# A nanobody against YkuS, side chain by side chain

The starting design was a 121-residue nanobody that sat across a strand, a helix and several acidic loops of a YkuS family protein from Bacillales. All structures and binding outcomes here were computed, not measured.

Target: MAKIAVEKPFDDVKEALEQKGHQVDLVESDQELTGYDLGVIRVQNDGDNDLYDFPVVSIEGMSIDEVVERVSDYVEKMK

Starting nanobody: QVQLVESGGGLVQAGGSLRLSCAASGFDISISTMRWYRQAPGKEREWVAAIQALVDRTYYADSVKGRFTISRDNAKNTVYLQMNSLKPEDTAVYYCNVKARRGSGPWQEYWGQGTQVTVSA

Numbering is sequential along each chain, not an antibody scheme. In CDR1, Ile31 lay against the target's helix at Tyr74, Lys77 and Met78. CDR2 followed the target's strand at Val57 and Ser58. In CDR3, Lys99 and Arg101 paired with target Asp53 and Asp37, while Trp107 covered target Phe54 and Pro55. Each variant was made from the best design so far, the incumbent, and compared with it.

## The strand and the neighbouring helix

After Gln52→Glu + Val55→Phe + Arg101→Lys + Gln108→Glu, the binder showed a predicted gain in affinity. In CDR2, Glu52 kept the old contacts with target Val57 and Ser58 and added a hydrogen bond to Gln44. Val55 had only grazed target Arg70, whereas Phe55 packed against Val57, Ser58, Met62 and Arg70, plausibly filling a partly greasy patch. In CDR3, Lys101 preserved the salt bridge and position 108 still had no steady partner. No single change could be credited, but all were carried forward.

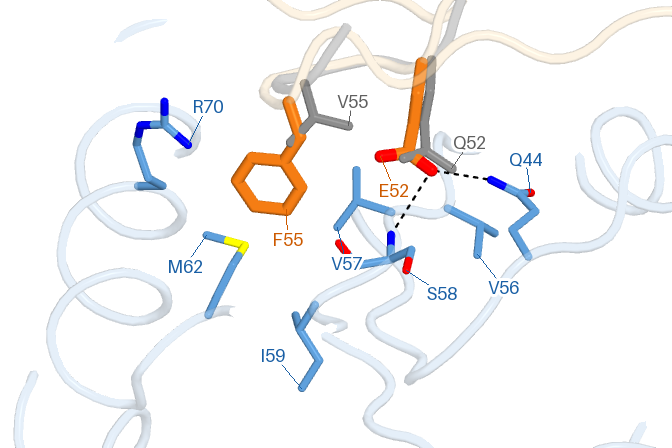
Gln52→Glu and Val55→Phe near target Gln44, Val57, Met62 and Arg70, with old side chains gray, new ones orange and target residues blue. The close-ups each come from a single predicted structure, whose polar contacts are dashed; some don't hold up in repeat predictions, and the text doesn't count them.

Introducing Asp28→His + Leu54→Thr sharply decreased predicted affinity. His28 in CDR1 settled against target Lys77, which the aspartate had hardly reached. Leu54 had packed on target Val57 and Tyr74; the smaller, polar threonine kept Tyr74 but traded Val57 for a hydrogen bond to the Val56 backbone. The pose shifted, and contacts with target Asn49 and Asp50 were lost.

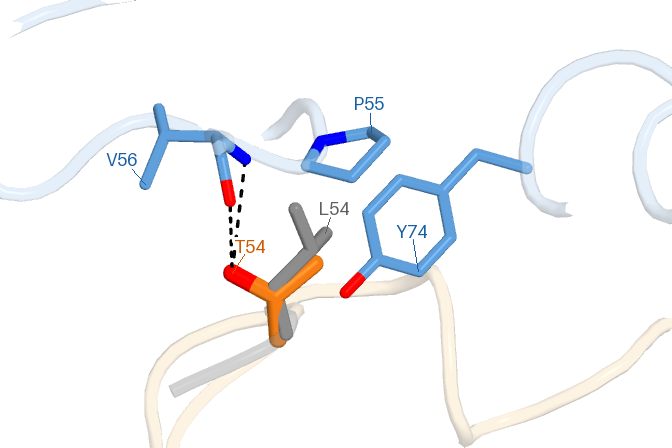
Leu54→Thr near target Pro55, Val56 and Tyr74, with the old binder laid onto the new pose.

With Ile31→Ala applied, modelled binding was greatly reduced. No reliable pose emerged. A lone methyl group presumably could not replace isoleucine's packing against target Tyr74, Lys77 and Met78.

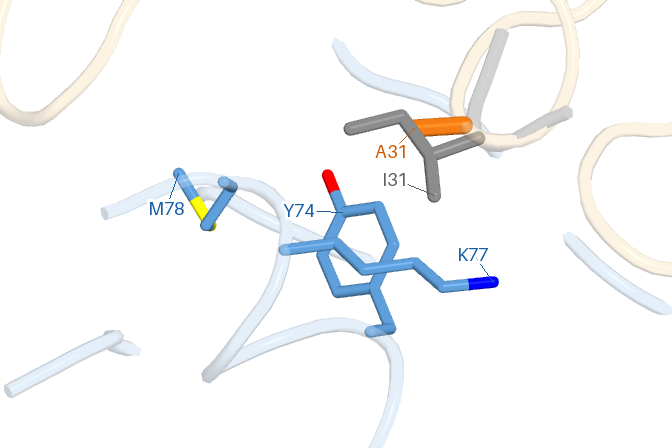
Ile31→Ala beside target Tyr74, Lys77 and Met78, laid onto the earlier pose.

Asp28→Val + Arg35→Tyr + Glu52→Tyr + Arg57→Leu brought a large predicted loss in affinity. The complex could not be placed with confidence. In the incumbent, Arg35 of CDR1 had hydrogen-bonded to target Asn49 and paired with Asp50, a charge match tyrosine cannot make. Glu52's bond to target Gln44 and Arg57's bonds to the Ser58 and Glu60 backbone were also at stake, so the cause remained open.

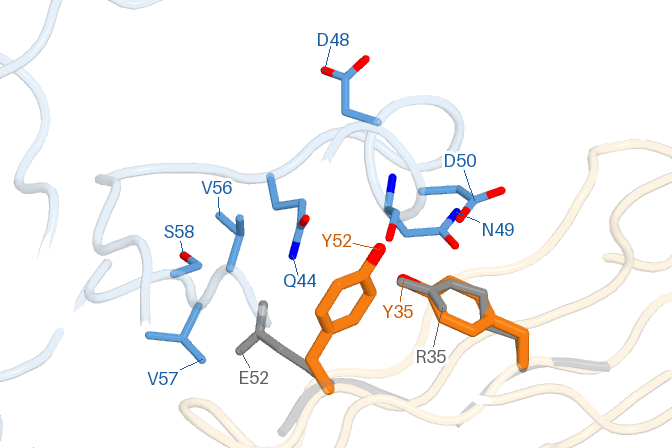
Glu52→Tyr and Arg35→Tyr near target Gln44, Asn49, Asp50 and Val57, laid onto the earlier pose.

Introducing Glu52→Gln + Phe55→Val + Arg57→Lys + Lys101→Arg lowered predicted affinity. Gln52 bonded to the target's strand backbone but missed Gln44, and Val55 had no steady contact. Lys57 rested on target Ser58 without arginine's backbone hydrogen bonds, while Arg101 still paired with Asp37. A thinner grip on the strand was a likely explanation.

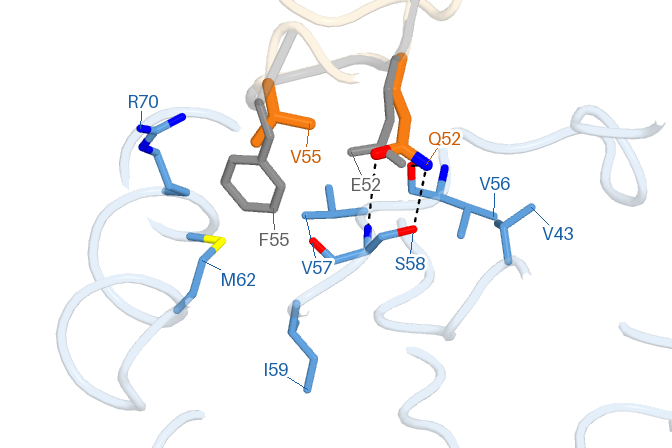
Glu52→Gln and Phe55→Val near target Val56, Val57, Ser58, Met62 and Arg70.

## The acidic loops and their surroundings

With Phe55→Ile + Lys99→Arg, binding was expected to be much weaker. The pose was uncertain. Lys99 had formed salt bridges with target Asp50 and Asp53 and hydrogen bonds to the Asp50 and Tyr52 backbone. Arginine offered the same charge in a bulkier shape, and isoleucine offered less surface than the ring at 55. Either could have mattered.

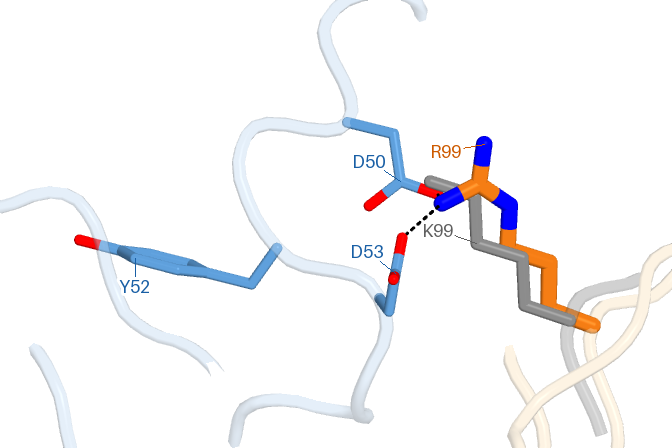
Lys99→Arg beside target Asp50, Tyr52 and Asp53.

After Tyr59→Asn + Lys99→Gly, predicted affinity fell far below the incumbent's. Again there was no dependable pose. Glycine removed the positive charge between the target's aspartates, while asparagine removed the CDR2 ring that had lain on target Gln44 and Asp46.

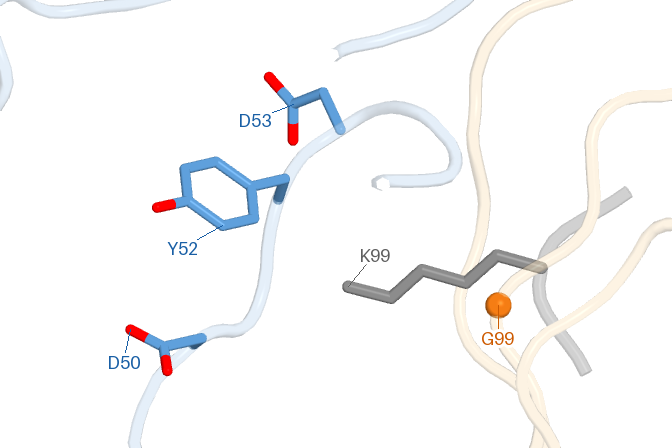
Lys99→Gly beside target Asp50, Tyr52 and Asp53.

Introducing Ser30→Glu + Arg57→Tyr + Tyr59→His + Glu109→Leu decreased predicted affinity. Glu30 in CDR1 gained a salt bridge to target Lys77, and Leu109 removed a CDR3 negative charge from beside target Asp50. However, Tyr57 lost the hydrogen bond to the target's Ser58 backbone, and His59 moved from Gln44 and Asp46 to Asp46 and Gly47. Other contacts with target Asn49 and Asp50 disappeared, which may have outweighed the improved charge matching.

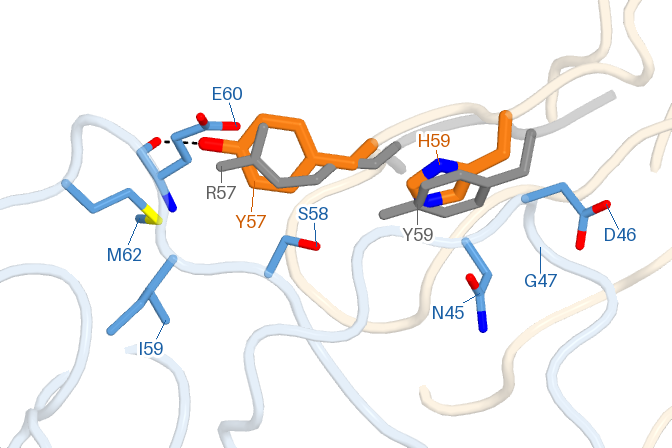
Arg57→Tyr and Tyr59→His near target Asp46, Gly47, Ser58 and Glu60.

With Arg35→Lys + Tyr59→Leu + Trp107→Tyr + Glu109→Asp applied, modelled binding was severely reduced. No trustworthy pose was found. Lysine has fewer hydrogen-bond donors than arginine to offer target Asn49 and Asp50, and the side chains at 59 and 107 both shrank. Asp109 retained the negative charge that had sat near Asp50. Their effects could not be separated.

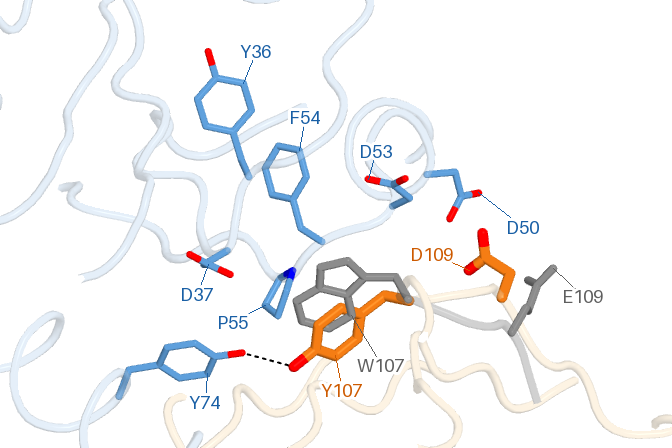
Trp107→Tyr and Glu109→Asp near target Asp37, Asp50, Phe54 and Pro55.

Glu52→Gln + Phe55→Val + Arg57→Glu + Glu109→Gln produced a steep predicted loss in affinity. The binder shifted, leaving Gln52 and Glu57 with only glancing contacts and Val55 on target Arg70 alone. Glu57 may have been repelled by target Glu60. Neutralizing position 109 did not rescue the combination.

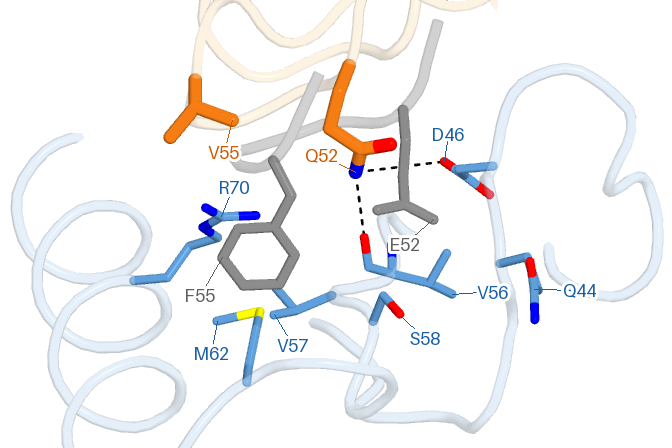
Glu52→Gln and Phe55→Val near target Gln44, Val57, Ser58, Met62 and Arg70.

Introducing Thr33→Val + Lys99→Arg greatly decreased predicted affinity. Val33 in CDR1 packed on target Pro55, which threonine had only brushed. Arg99 kept both salt bridges but lost the bond to the target's Asp50 backbone, and the binder's Arg35 and Tyr37 lost their salt bridge and hydrogen bond to that residue. The larger arginine may have disturbed a shared network, although it was never tested alone.

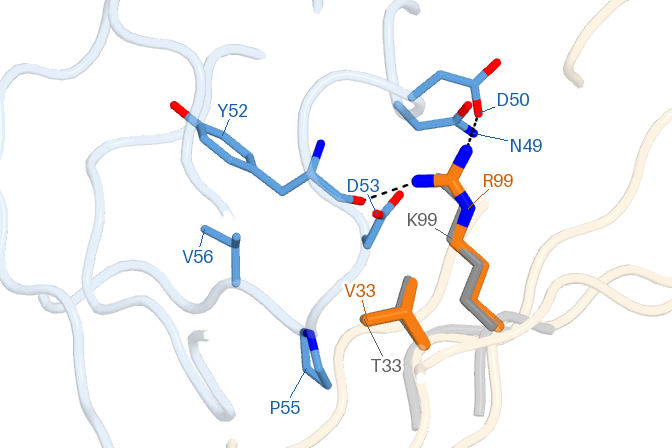
Lys99→Arg and Thr33→Val near target Asp50, Tyr52, Asp53 and Pro55.

## The helix face and the CDR3 contacts

With Ile31→Leu + Arg102→Val applied, predicted binding was enhanced. Leu31 touched the same three helix residues as isoleucine, and position 102 in CDR3 had no steady partner before or after. Elsewhere, Leu54 reached target Leu38, while Trp107 gained a hydrogen bond to Asp37 and packing on Met78. The binder may have seated more snugly, though the contacts did not show which change was responsible. This became the incumbent.

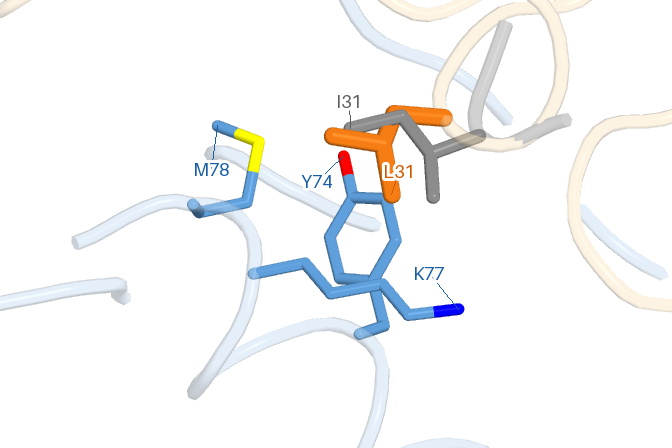
Ile31→Leu beside target Tyr74, Lys77 and Met78.

After Trp107→Tyr, the binder showed a large predicted loss in affinity. Its pose was no longer well defined. Tryptophan had spanned target Asp37, Asp53, Phe54, Pro55 and Met78 and hydrogen-bonded to Asp37 and the Tyr36 backbone. Tyrosine's single ring probably could not reproduce that breadth and bonding geometry.

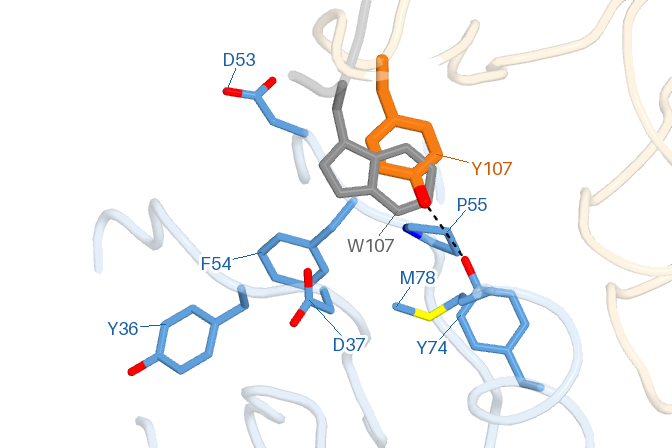
Trp107→Tyr among target Tyr36, Asp37, Phe54, Pro55 and Met78.

Introducing Lys99→Pro cut predicted affinity heavily. Proline packed on target Asp53 and Phe54 but made none of lysine's salt bridges or hydrogen bonds. Arg35 and Glu52 also lost bonds to target Asn49 and Gln44, suggesting a wider disturbance.

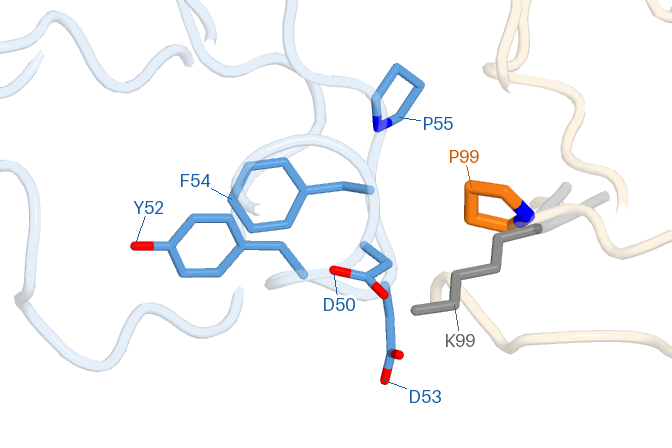
Lys99→Pro near target Asp50, Tyr52, Asp53 and Phe54.

With Arg57→Asn + Lys101→Ser, expected binding was much reduced. No convincing pose remained. Both changes replaced long cations with short neutral groups, plausibly costing Arg57's reach to target Ser58 and Glu60 and Lys101's salt bridge to Asp37.

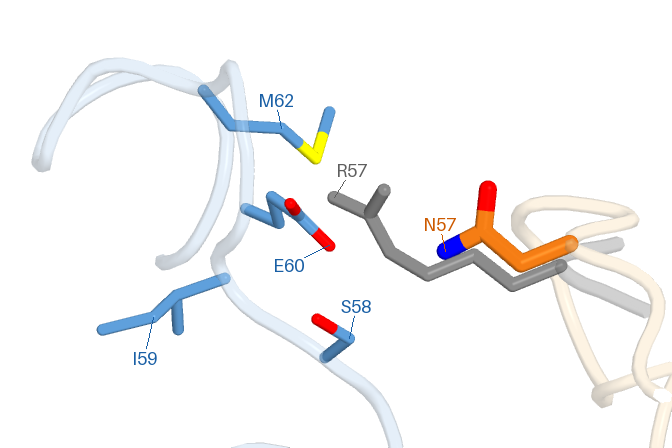
Arg57→Asn near target Ser58, Ile59, Glu60 and Met62.

Lys99→Ser gave a predicted loss in affinity. Serine still touched target Asp53 and bonded to its backbone, but both salt bridges vanished. The loss was milder than with proline, perhaps because serine kept a polar contact and constrained the loop less.

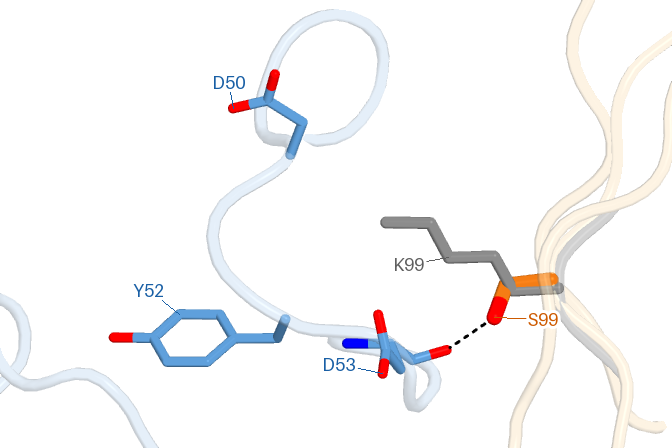
Lys99→Ser beside target Asp50, Tyr52 and Asp53.

## Where CDR1 and CDR2 meet the target

Introducing Leu31→Val + Leu54→Pro + Phe55→Tyr + Arg57→Met drastically decreased predicted affinity. The variant could not be positioned reliably. Valine shortened the helix contact, proline replaced a leucine nestled against target Leu38, Val71 and Tyr74, tyrosine added a hydroxyl to the ring that had packed near target Met62, and methionine lacked arginine's side-chain donors. Any of these could have contributed.

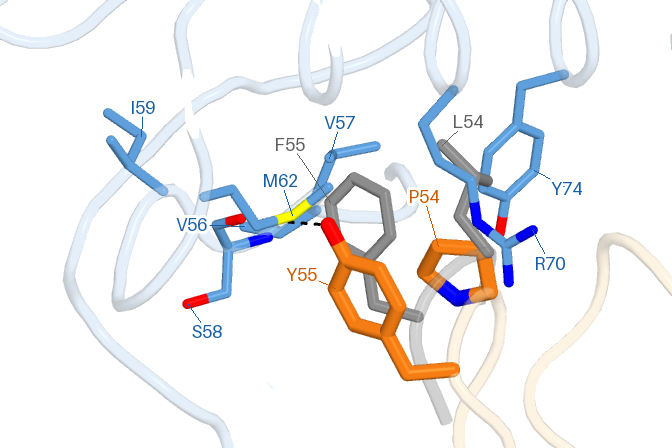
Phe55→Tyr and Leu54→Pro near target Val57, Met62, Arg70 and Tyr74.

With Ala53→Pro applied, modelled binding was enhanced. Alanine in CDR2 had touched only target Pro55; proline packed on both Pro55 and Val57. Leu54 also gained Val57, although Phe55 left Ser58. The ring probably added hydrophobic contact and may have stiffened the loop in a suitable shape. The change was kept.

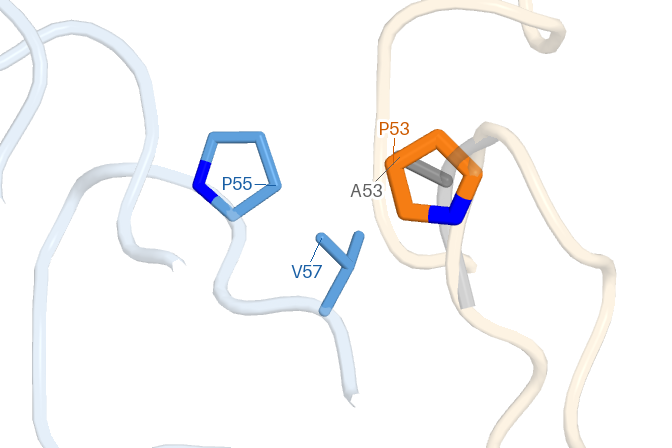
Ala53→Pro beside target Pro55 and Val57.

After Leu31→Trp, the binder showed a large predicted loss relative to the incumbent. Tryptophan still packed on target Tyr74 and Lys77 and added a backbone hydrogen bond to Tyr74. Yet Glu52 and Tyr59 lost target Gln44, and Lys101 lost Met78, so the bulky ring may have nudged the rest of the binder out of place.

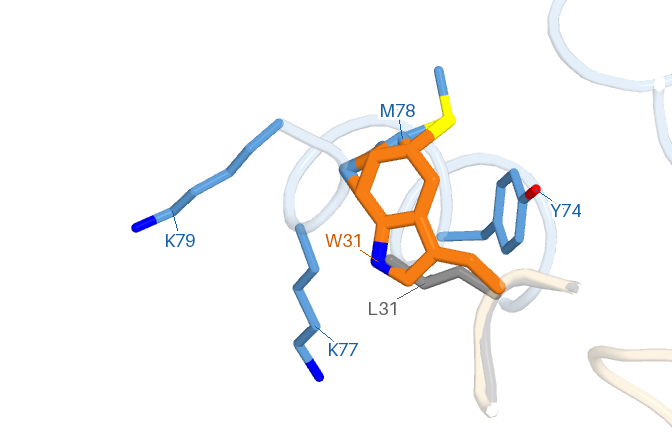
Leu31→Trp beside target Tyr74, Lys77, Met78 and Lys79.

## The interface as a whole

The best design carried Ile31→Leu + Gln52→Glu + Ala53→Pro + Val55→Phe + Arg101→Lys + Arg102→Val + Gln108→Glu. It had a confidently modelled interface and was predicted to bind far better than the start.

Final nanobody: QVQLVESGGGLVQAGGSLRLSCAASGFDISLSTMRWYRQAPGKEREWVAAIEPLFDRTYYADSVKGRFTISRDNAKNTVYLQMNSLKPEDTAVYYCNVKAKVGSGPWEEYWGQGTQVTVSA

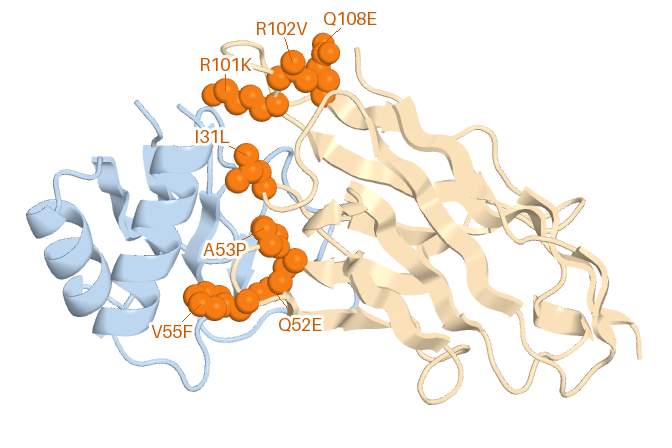
The final complex, with the target pale blue, the binder pale orange and side chains that differ from the start as orange spheres.

On the target's helix, the predictions favored a medium aliphatic side chain at binder position 31, leucine or isoleucine, and disfavored both alanine and tryptophan. Along the strand, they favored Pro53, with Leu54 and Phe55 supplying hydrophobic surface and Glu52 and Arg57 supplying hydrogen bonds. The evidence for those last four came from combined changes.

At the acidic loops, the predictions favored Lys99 facing target Asp50 and Asp53, and Trp107 over Asp37, Phe54 and Pro55. Less directly, they supported Arg35 at target Asn49 and Asp50, Tyr59 at Gln44 and Asp46, and a positive charge at 101 for Asp37. They argued against removing the charge at 99, shrinking the ring at 107, or accepting a new local contact that unsettled the network around target Gln44, Asn49 and Asp50.